The surface that this nanobody covered on bacterial methionine--tRNA ligase was made of short strands and the loops beside them. It offered small hydrophobic side chains, exposed backbone groups and a few charged residues.

Target sequence: MSEAGKTEPVVPHPPTPPAAPAQAAQATIEDFQRLAFRVGIITAAADHPNADRLLVLTVDIGEGQPRQVVAGIRGSYEAASLVGKHVVVVANLKPAMLRGVESQGMVLAASDGTSLVLVSPEKPVPAGRPVK

Starting nanobody: QVQLVESGGGLVQAGGSLRLSCAASGFTVSSNQMRWYRQAPGKEREWVAAISGGSGRTYYADSVKGRFTISRDNAKNTVYLQMNSLKPEDTAVYYCNVHINPTKNKLINYWGQGTQVTVSA

Folding the sequences together gives this model.
């Protein structure tokens, strides 16, 4: 039973695979290639208006108009610290509503067990460049 | 200066209807996602409905789908929430909300003062 009395925000990462009785299927290269990964640069950020764990990001991915992206990293980052950071964005997800804020992509983050850490190119890369 | 002013709240019997308005100034409603939230006494604030900037695509919380309609009038720079088939559990203060990027690296969250909706059994 999930915690029905608390609507935990959806963190912006791939869904956790199902628990063991469903056999975990290996992904094909074609499955991977269905996702469009892009370098993004965070140009603005603010706290989510209705979720303690979420930030609202404005992310440049080279499209001429920035994207709004919701990310579950507020416990690990302050909004003000994010401007200028490079991130990896999954750019071809259907838009999603996250506690009332539309998200137009997903930024990748890794967990170190206690904090989330944004995934970023090791060296500077222009906004919008593909990630393969 | 960004402002949001909600109006149209009041007392209504269950099954009734109300239309809320959110008059916006200092920015253009058609260019920004506009949102309604509500908060009942002793409860956490919850999202109700949203309308996307540009396209005007609408979204609703499950608890209000089919009963509430969000819309906007771009000429009046105003967002509406038409609330039909009201239930006592819809009793709350209703807030209009927007995030605005008034300068390149600041995304600022704005709330109106709210309008009270009370639905009697």
């Amino acid at each position: 039973m999930s915690e029905a009395g608390k609507t935990e925000p959806v963190v912006p990462h791939p869904p956790t695979p199902p628990a063991a009785p469903a056999q975990a299927a290996q992904a094909t290269i074609e499955d991977f290639q269905r996702l469009a990964f892009r370098v993004g640069i965070i140009t603005a950020a603010a706290d989510h208006p209705n979720a303690d764990r979420l930030l609202v990001l404005t992310v440049d991915i080279g499209e001429g108009q920035p994207r709004q992206v919701v990310a579950g990293i507020r416990g690990s980052y302050e909004a003000a610290s994010l401007v200028g950071k490079h991130v990896v964005v999954v750019a071809n997800l259907k838009p999603a509503m996250l506690r009332g804020v539309e998200s137009q992509g997903m930024v990748l983050a890794a967990s170190d067990g206690t904090s989330l850490v944004l995934v970023s190119p090791e060296k500077p890369v222009p906004a919008g460049r593909p990630v393969k | 200066q960004v402002q949001l002013v909600e109006s149209g709240g009041g007392l209504v019997q269950a099954g009734g209807s109300l239309r809320l308005s959110c008059a916006a100034s200092g920015f253009t409603v058609s260019s920004n996602q506009m949102r309604w939230y509500r908060q009942a006494p002793g409860k956490e604030r919850e999202w109700v409905a949203a309308i996307s900037g540009g396209s005007g695509r609408t979204y609703y919380a499950d608890s209000v789908k089919g009963r509430f309609t969000i819309s906007r009038d771009n000429a009046k720079n105003t967002v509406y929430l038409q609330m039909n088939s009201l239930k006592p559990e819809d009793t709350a203060v209703y807030y209009c909300n927007v995030h605005i990027n008034p300068t390149k690296n600041k995304l600022i969250n704005y709330w109106g003062q709210g309008t009270q909706v009370t639905v009697s059994a």

Residues are numbered sequentially along each chain, not by an antibody scheme. All structures were models, and whether binding rose or fell was a computed prediction that no measurement confirmed.

At the start, the binder's CDR3 lay across the target's A45, A46, D47, P49, V56 and V83. CDR1, CDR2 and the framework residues Y37 and W47 held the target's stretch from M97 to E102, while other framework residues met its P49 and N50. Each variant was made from, and compared with, the best design so far, called the working design.

## Variant 1: K106E

K106E reversed a charge in the binder's CDR3, where the lysine had only grazed target A44. Computed binding went down, and the starting nanobody remained the working design.

The glutamate grazed A44 just as lightly, and binder Y59 gained some packing against target E102. Neither observation explained the decline.

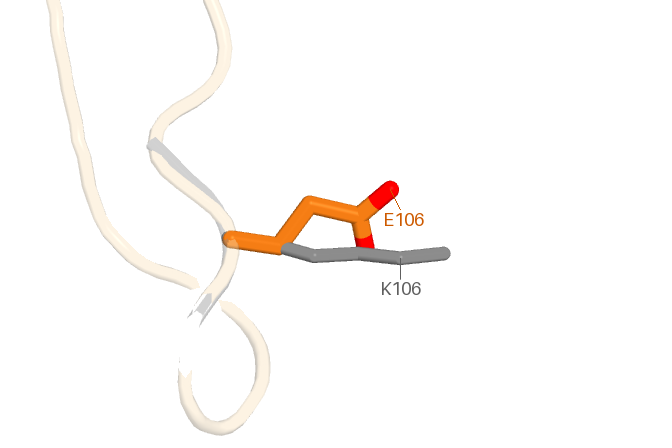
K106E in close-up, with the old side chain gray, the new one orange, and no target residue (blue in these views) near enough to be drawn. Here and below, any dashes link polar atoms that lie close in one sampled model; only those that persist from model to model count as bonds in the text.

## Variant 2: N105Q+L107M

Both mutations were in CDR3. Binder N105 had rested against target V83, and L107 had covered the target's A45, A46 and V56. The pair was expected to reduce affinity sharply and was discarded.

The variant could not be placed reliably on the target. Glutamine is longer than asparagine, and methionine is more flexible than leucine, so either might have spoiled a close fit against these small side chains.

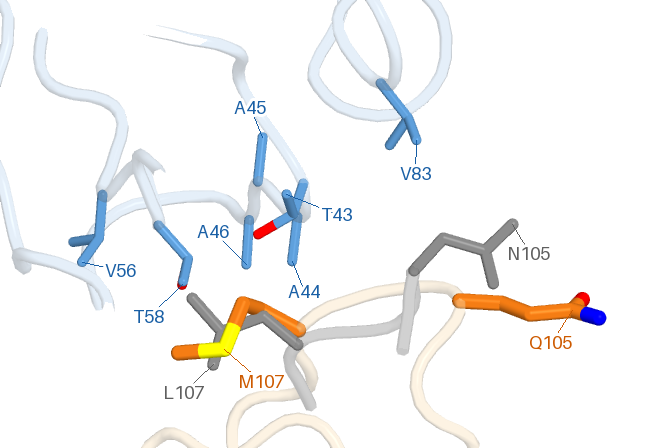
N105Q+L107M, shown with target T43, A44, A45, A46, V56, T58 and V83.

## Variant 3: G53R+N101Q

Binder G53, in CDR2, had made no lasting contact with the target, while N101, in CDR3, had brushed target A44 and T58. Computed binding went up, and this variant became the working design.

R53 formed a hydrogen bond to the backbone of target P66. Q101 settled against target T58, as did binder L107. The longer side chains probably reached surface that the shorter ones had left unused, although the benefit could not be divided between the two mutations.

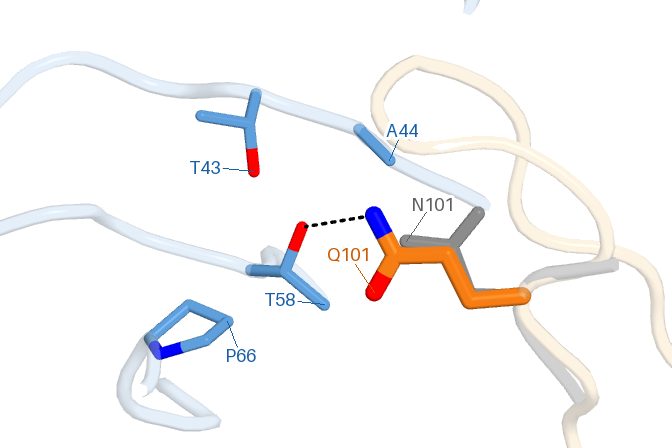
N101Q, shown with target T43, A44, T58 and P66.

## Variant 4: N97Y

N97Y put an aromatic ring at the base of the binder's CDR3, where the asparagine had lain against target P49. Computed binding fell steeply, so the asparagine stayed.

No dependable model of the complex emerged. Tyrosine often stacks well on proline, but it needs room to do so. With binder H99 and W111 also gathered around P49, the site may have been too confined.

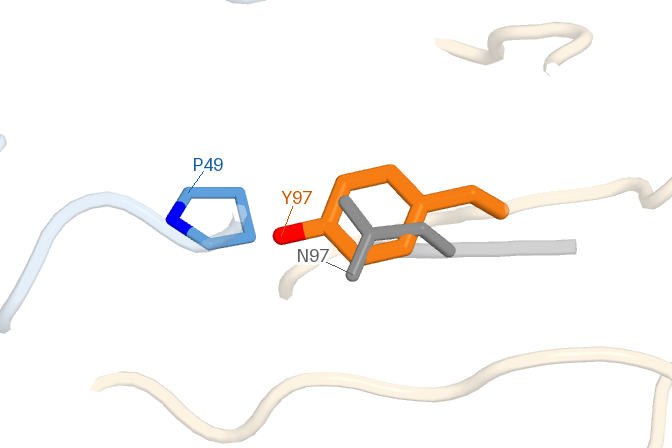
N97Y beside target P49.

## Variant 5: S52T+N97R

S52T added a methyl group to a CDR2 serine that had lightly touched target E102, and N97R replaced the binder asparagine next to target P49. Together they were expected to reduce affinity greatly, and neither was kept.

The binding position was again uncertain. Arginine, like tyrosine, is much larger than asparagine, so crowding near P49 was a plausible cause. A contribution from S52T could not be excluded.

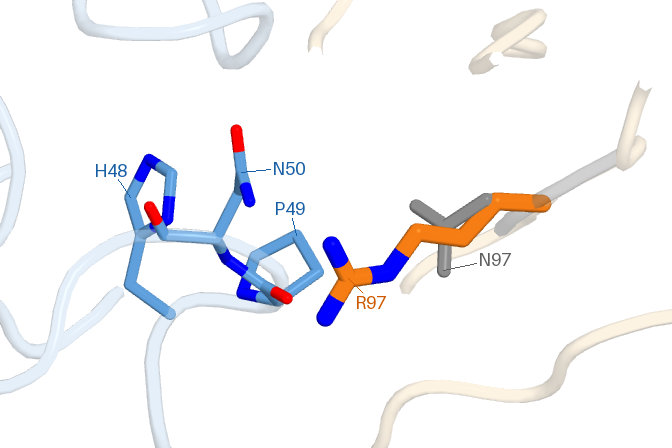
N97R, with the variant overlaid on the earlier design's pose, beside target H48, P49 and N50.

## Variant 6: K106E

K106E was now made in the design carrying G53R+N101Q, where the binder's lysine still just reached target A44. Computed binding stayed about level, and the working design was unchanged.

E106 kept the faint contact with A44, and neighboring binder N105 gained a hydrogen bond to the backbone of target T43. An added hydrogen bond thus did not guarantee a predicted gain. The contrast with variant 1 suggested that this mutation's effect depended on the rest of the sequence.

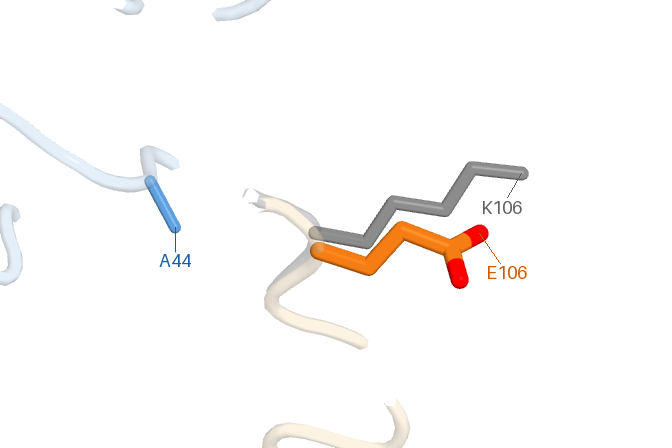
K106E beside target A44.

## Variant 7: I100V

I100V removed one carbon from a CDR3 side chain that had no consistent contact with the target. The mutation was expected to enhance affinity, and it joined G53R+N101Q in the working design.

The valine made no consistent contact either, so the interface offered no direct explanation. Binder position 100 lay between H99 and Q101, both of which touched the target, and a smaller side chain may have helped the loop present them.

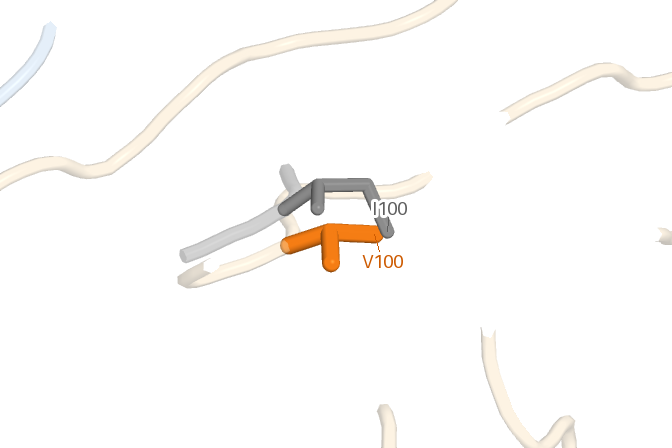
I100V, with no target residue near enough to be drawn.

## Variant 8: A50S+K104F

Binder A50, in CDR2, had sat at the edge of contact with target M97 and G100. K104, in CDR3, had skimmed target T43 and A44. Computed binding hardly moved, and the pair was not adopted.

The new serine formed a hydrogen bond to the backbone of target G100, while the phenylalanine found no regular partner. Either both mutations mattered little or their effects cancelled. A hydroxyl gives up bonds to water on entering an interface, which can leave little net benefit.

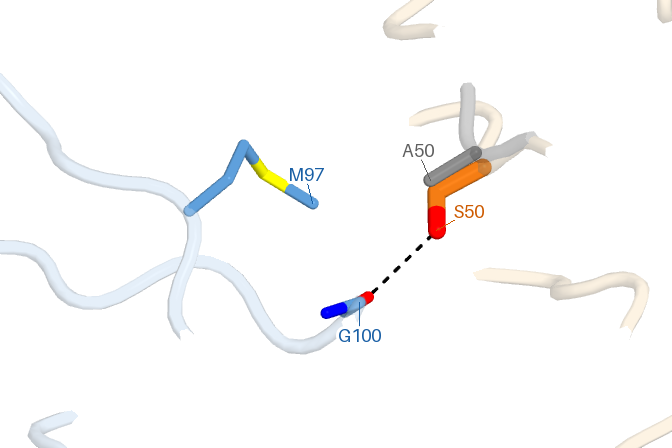
A50S, shown with target M97 and G100.

## Variant 9: R35K+Y59F

Binder R35, in CDR1, had hydrogen-bonded to the backbone of target G100 and leaned on V101. Binder Y59, in CDR2, had lain against target M97 and hydrogen-bonded to E102. With these two conservative substitutions, computed binding went down, and the working design stood.

K35 retained only marginal contact with G100 and V101. F59 still covered M97 but had no hydroxyl to offer E102. Lysine preserves arginine's charge without its reach or its flat array of hydrogen bond donors. The two lost hydrogen bonds probably contributed, in unknown proportions.

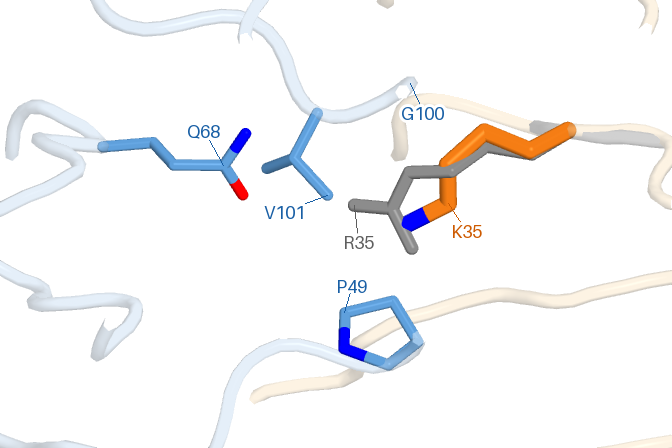
R35K, shown with target P49, Q68, G100 and V101.

## Variant 10: S52I+Y59Q

In the working design, the CDR2 residues S52 and Y59 both hydrogen-bonded to target E102, and Y59 also contacted target M97. Replacing them was expected to leave affinity much as it was, so the mutations were not carried forward.

Both hydrogen bonds disappeared, but I52 rested against E102 and Q59 kept contact with M97. Binder R57 also formed a salt bridge with E102. This new partner for the carboxylate may have made up for the two that were lost.

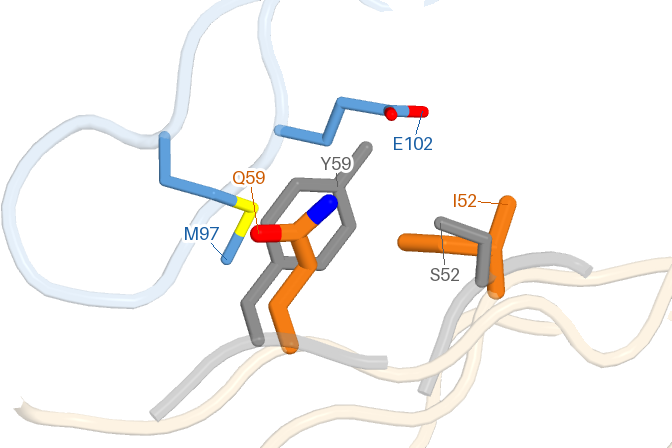
S52I+Y59Q, shown with target M97 and E102.

## Variant 11: Q33Y+L107M

Binder Q33, in CDR1, had hydrogen-bonded to the backbone of target G100 and E102 and lain against E102. Binder L107 had covered target A44, A45, A46 and V56. Computed binding dropped a long way, and both original residues were retained.

Y33 contacted target Q68 and hydrogen-bonded to E102 and Q104, but the backbone bonds were gone. M107 kept the three alanines and lost V56, while binder Q101 gained contact with A44. The new contacts apparently did not replace the old ones. Both variants containing L107M had fared very poorly, which cast suspicion on methionine without isolating its effect.

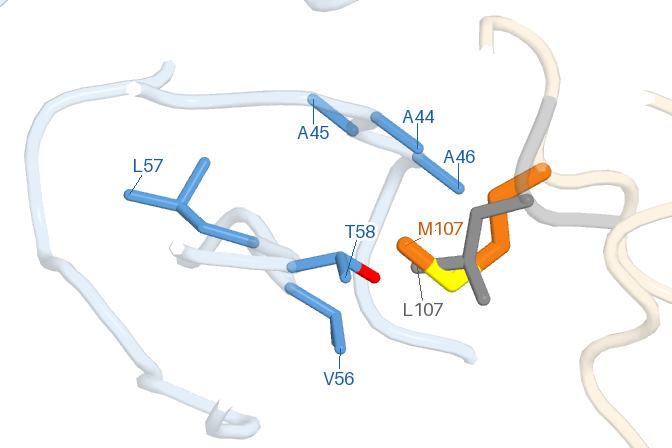
L107M, shown with target A44, A45, A46, V56, L57 and T58.

## Variant 12: N97I+N105S

Two CDR3 asparagines were replaced: N97, which had met target P49, and N105, which had met target V83. A large fall in computed binding followed, and the variant was dropped.

I97 lost regular contact with the target, and S105 only brushed T43, A44 and V83. Binder R35 traded its hydrogen bond to target G100 for simple packing, while binder R45 gained hydrogen bonds to target N50 and the backbone of P49. Crowding alone seemed a weaker explanation for isoleucine than for tyrosine or arginine. Position 97 may have needed asparagine's shape and polarity as well as its size, although N105S could also have contributed.

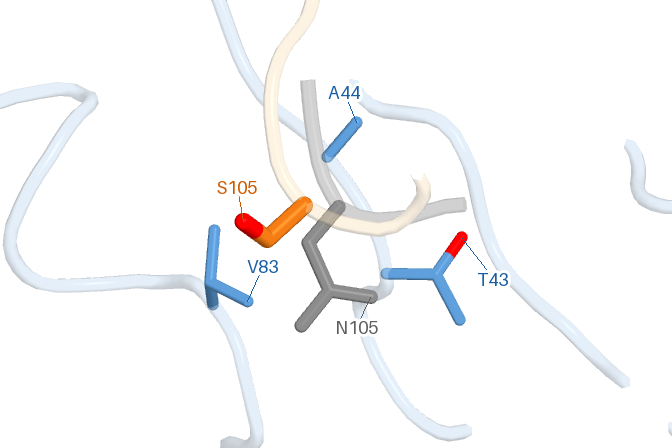
N105S, shown with target T43, A44 and V83.

## Variant 13: N109I

N109I placed a hydrophobic side chain late in the binder's CDR3, where the asparagine had made glancing contact with target P49. It was expected to reduce affinity and was left out.

The isoleucine made similarly slight contact, now with target D47. A nonpolar group beside a carboxylate, with little surface to bury, may have been a poor exchange, but contacts this faint gave no firm explanation.

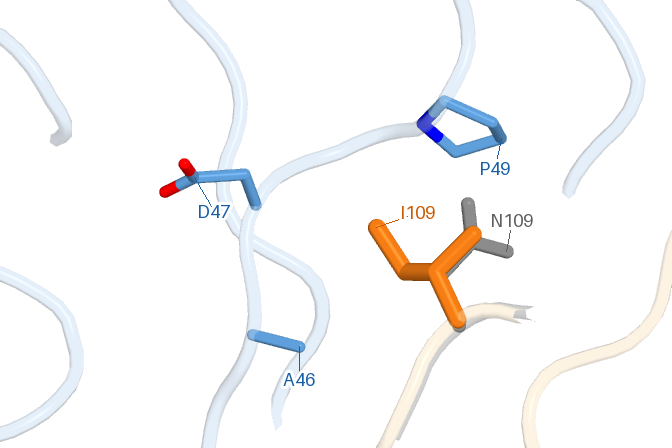
N109I, shown with target A46, D47 and P49.

## Variant 14: L107D

L107D substituted a short acidic side chain for the binder leucine covering target A44, A45, A46 and V56. Computed binding went down drastically, and the leucine stayed.

The complex could no longer be modelled with confidence. Aspartate would have covered less of this hydrophobic patch and brought a charge that alanine and valine side chains cannot satisfy. Together with the methionine variants, this suggested that the patch favored both the nonpolar character and the branched shape of leucine.

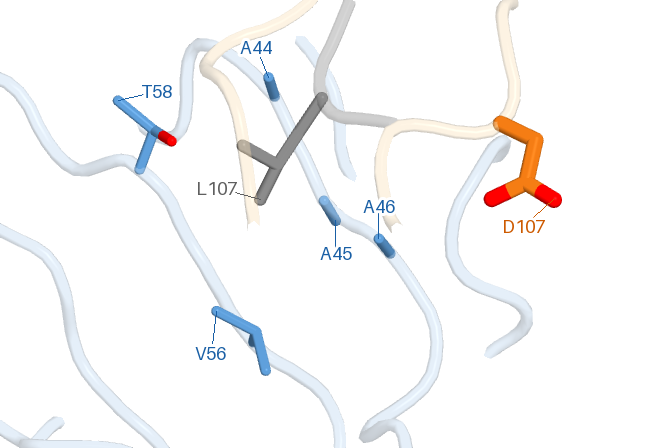
L107D, with the variant overlaid on the earlier design's pose, beside target A44, A45, A46, V56 and T58.

## Variant 15: N32Y+K106E

Binder N32, in CDR1, had no sustained contact with the target, and K106 had only grazed target A44. The combination was expected to enhance affinity, and both mutations entered the working design.

Y32 also stayed clear of the target, and E106 still grazed A44. Binder N105 gained the hydrogen bond to the backbone of target T43 seen in variant 6, while binder H99 lost contact with target V56. These shifts did not clearly explain the improvement. K106E alone had not helped earlier designs, but it was never tested alone alongside I100V, so N32Y could not be given sole credit.

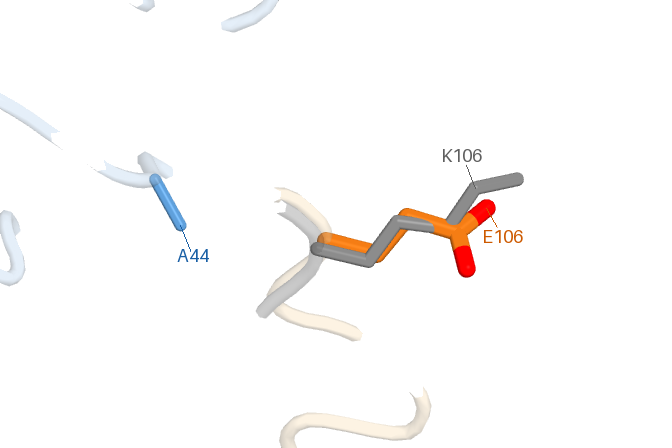
K106E beside target A44.

## Variant 16: R53H+Y59G

In CDR2, binder R53 had hydrogen-bonded to the backbone of target P66, and Y59 had contacted target M97 and hydrogen-bonded to E102. Computed binding was essentially unchanged, and the working design was kept.

H53 just reached target Q104, and G59 scarcely met M97. However, binder A50 now contacted M97, and binder R57 again formed a salt bridge with E102. As in variant 10, neighbors seemed to take over the roles of the replaced tyrosine.

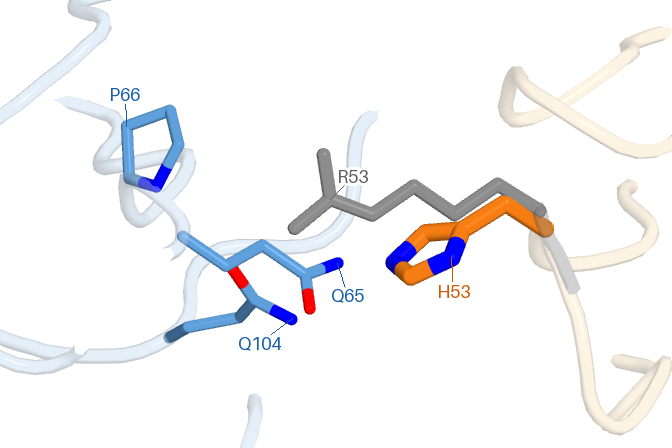
R53H, shown with target Q65, P66 and Q104.

## The resulting design

The best design overall was variant 15, carrying N32Y+G53R+I100V+N101Q+K106E. Its computed binding was far above that of the starting nanobody, and its interface was modelled with confidence.

Final nanobody: QVQLVESGGGLVQAGGSLRLSCAASGFTVSSYQMRWYRQAPGKEREWVAAISRGSGRTYYADSVKGRFTISRDNAKNTVYLQMNSLKPEDTAVYYCNVHVQPTKNELINYWGQGTQVTVSA

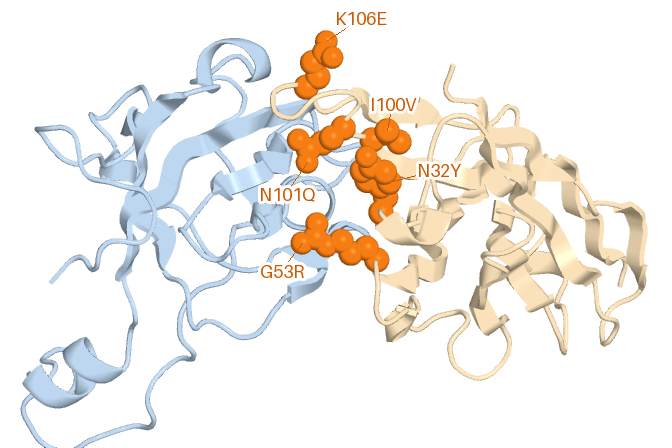
The whole final complex, with the target pale blue, the binder pale orange and the side chains that differ from the start as orange spheres.

## What the predictions favored

In CDR3, the predictions favored a branched hydrophobic leucine at binder position 107, over target A45, A46, V56 and T58. They favored a compact, polar asparagine at 97, beside target P49, and another at 105, against target V83 and the backbone of T43, though 105 was never changed alone.

Hydrogen bonds to the target's backbone recurred throughout the modelled interface. Binder Q33 bonded to G100 and E102, R35 to G100, Y37 to R99 and H99 to D47. The framework's R45, W47 and W111 added contacts. Of these residues, only Q33 and R35 were mutated, each in a pair that lowered computed binding.

CDR2 appeared more forgiving, since binder Y59 could be replaced without predicted cost in the variants where R57 paired with target E102. The predicted gains came from the margins: longer polar side chains at binder 53 and 101 together, a smaller valine at 100, and the N32Y+K106E pair.

The predictions argued most clearly against a charge such as aspartate at binder 107, a bulky ring at 97 and isoleucine at 109. With less certainty, because these mutations came in pairs, they also disfavored methionine at 107, other replacements at 97 or 105, and giving up the hydrogen bonds that positions 33 and 35 made to the target's backbone.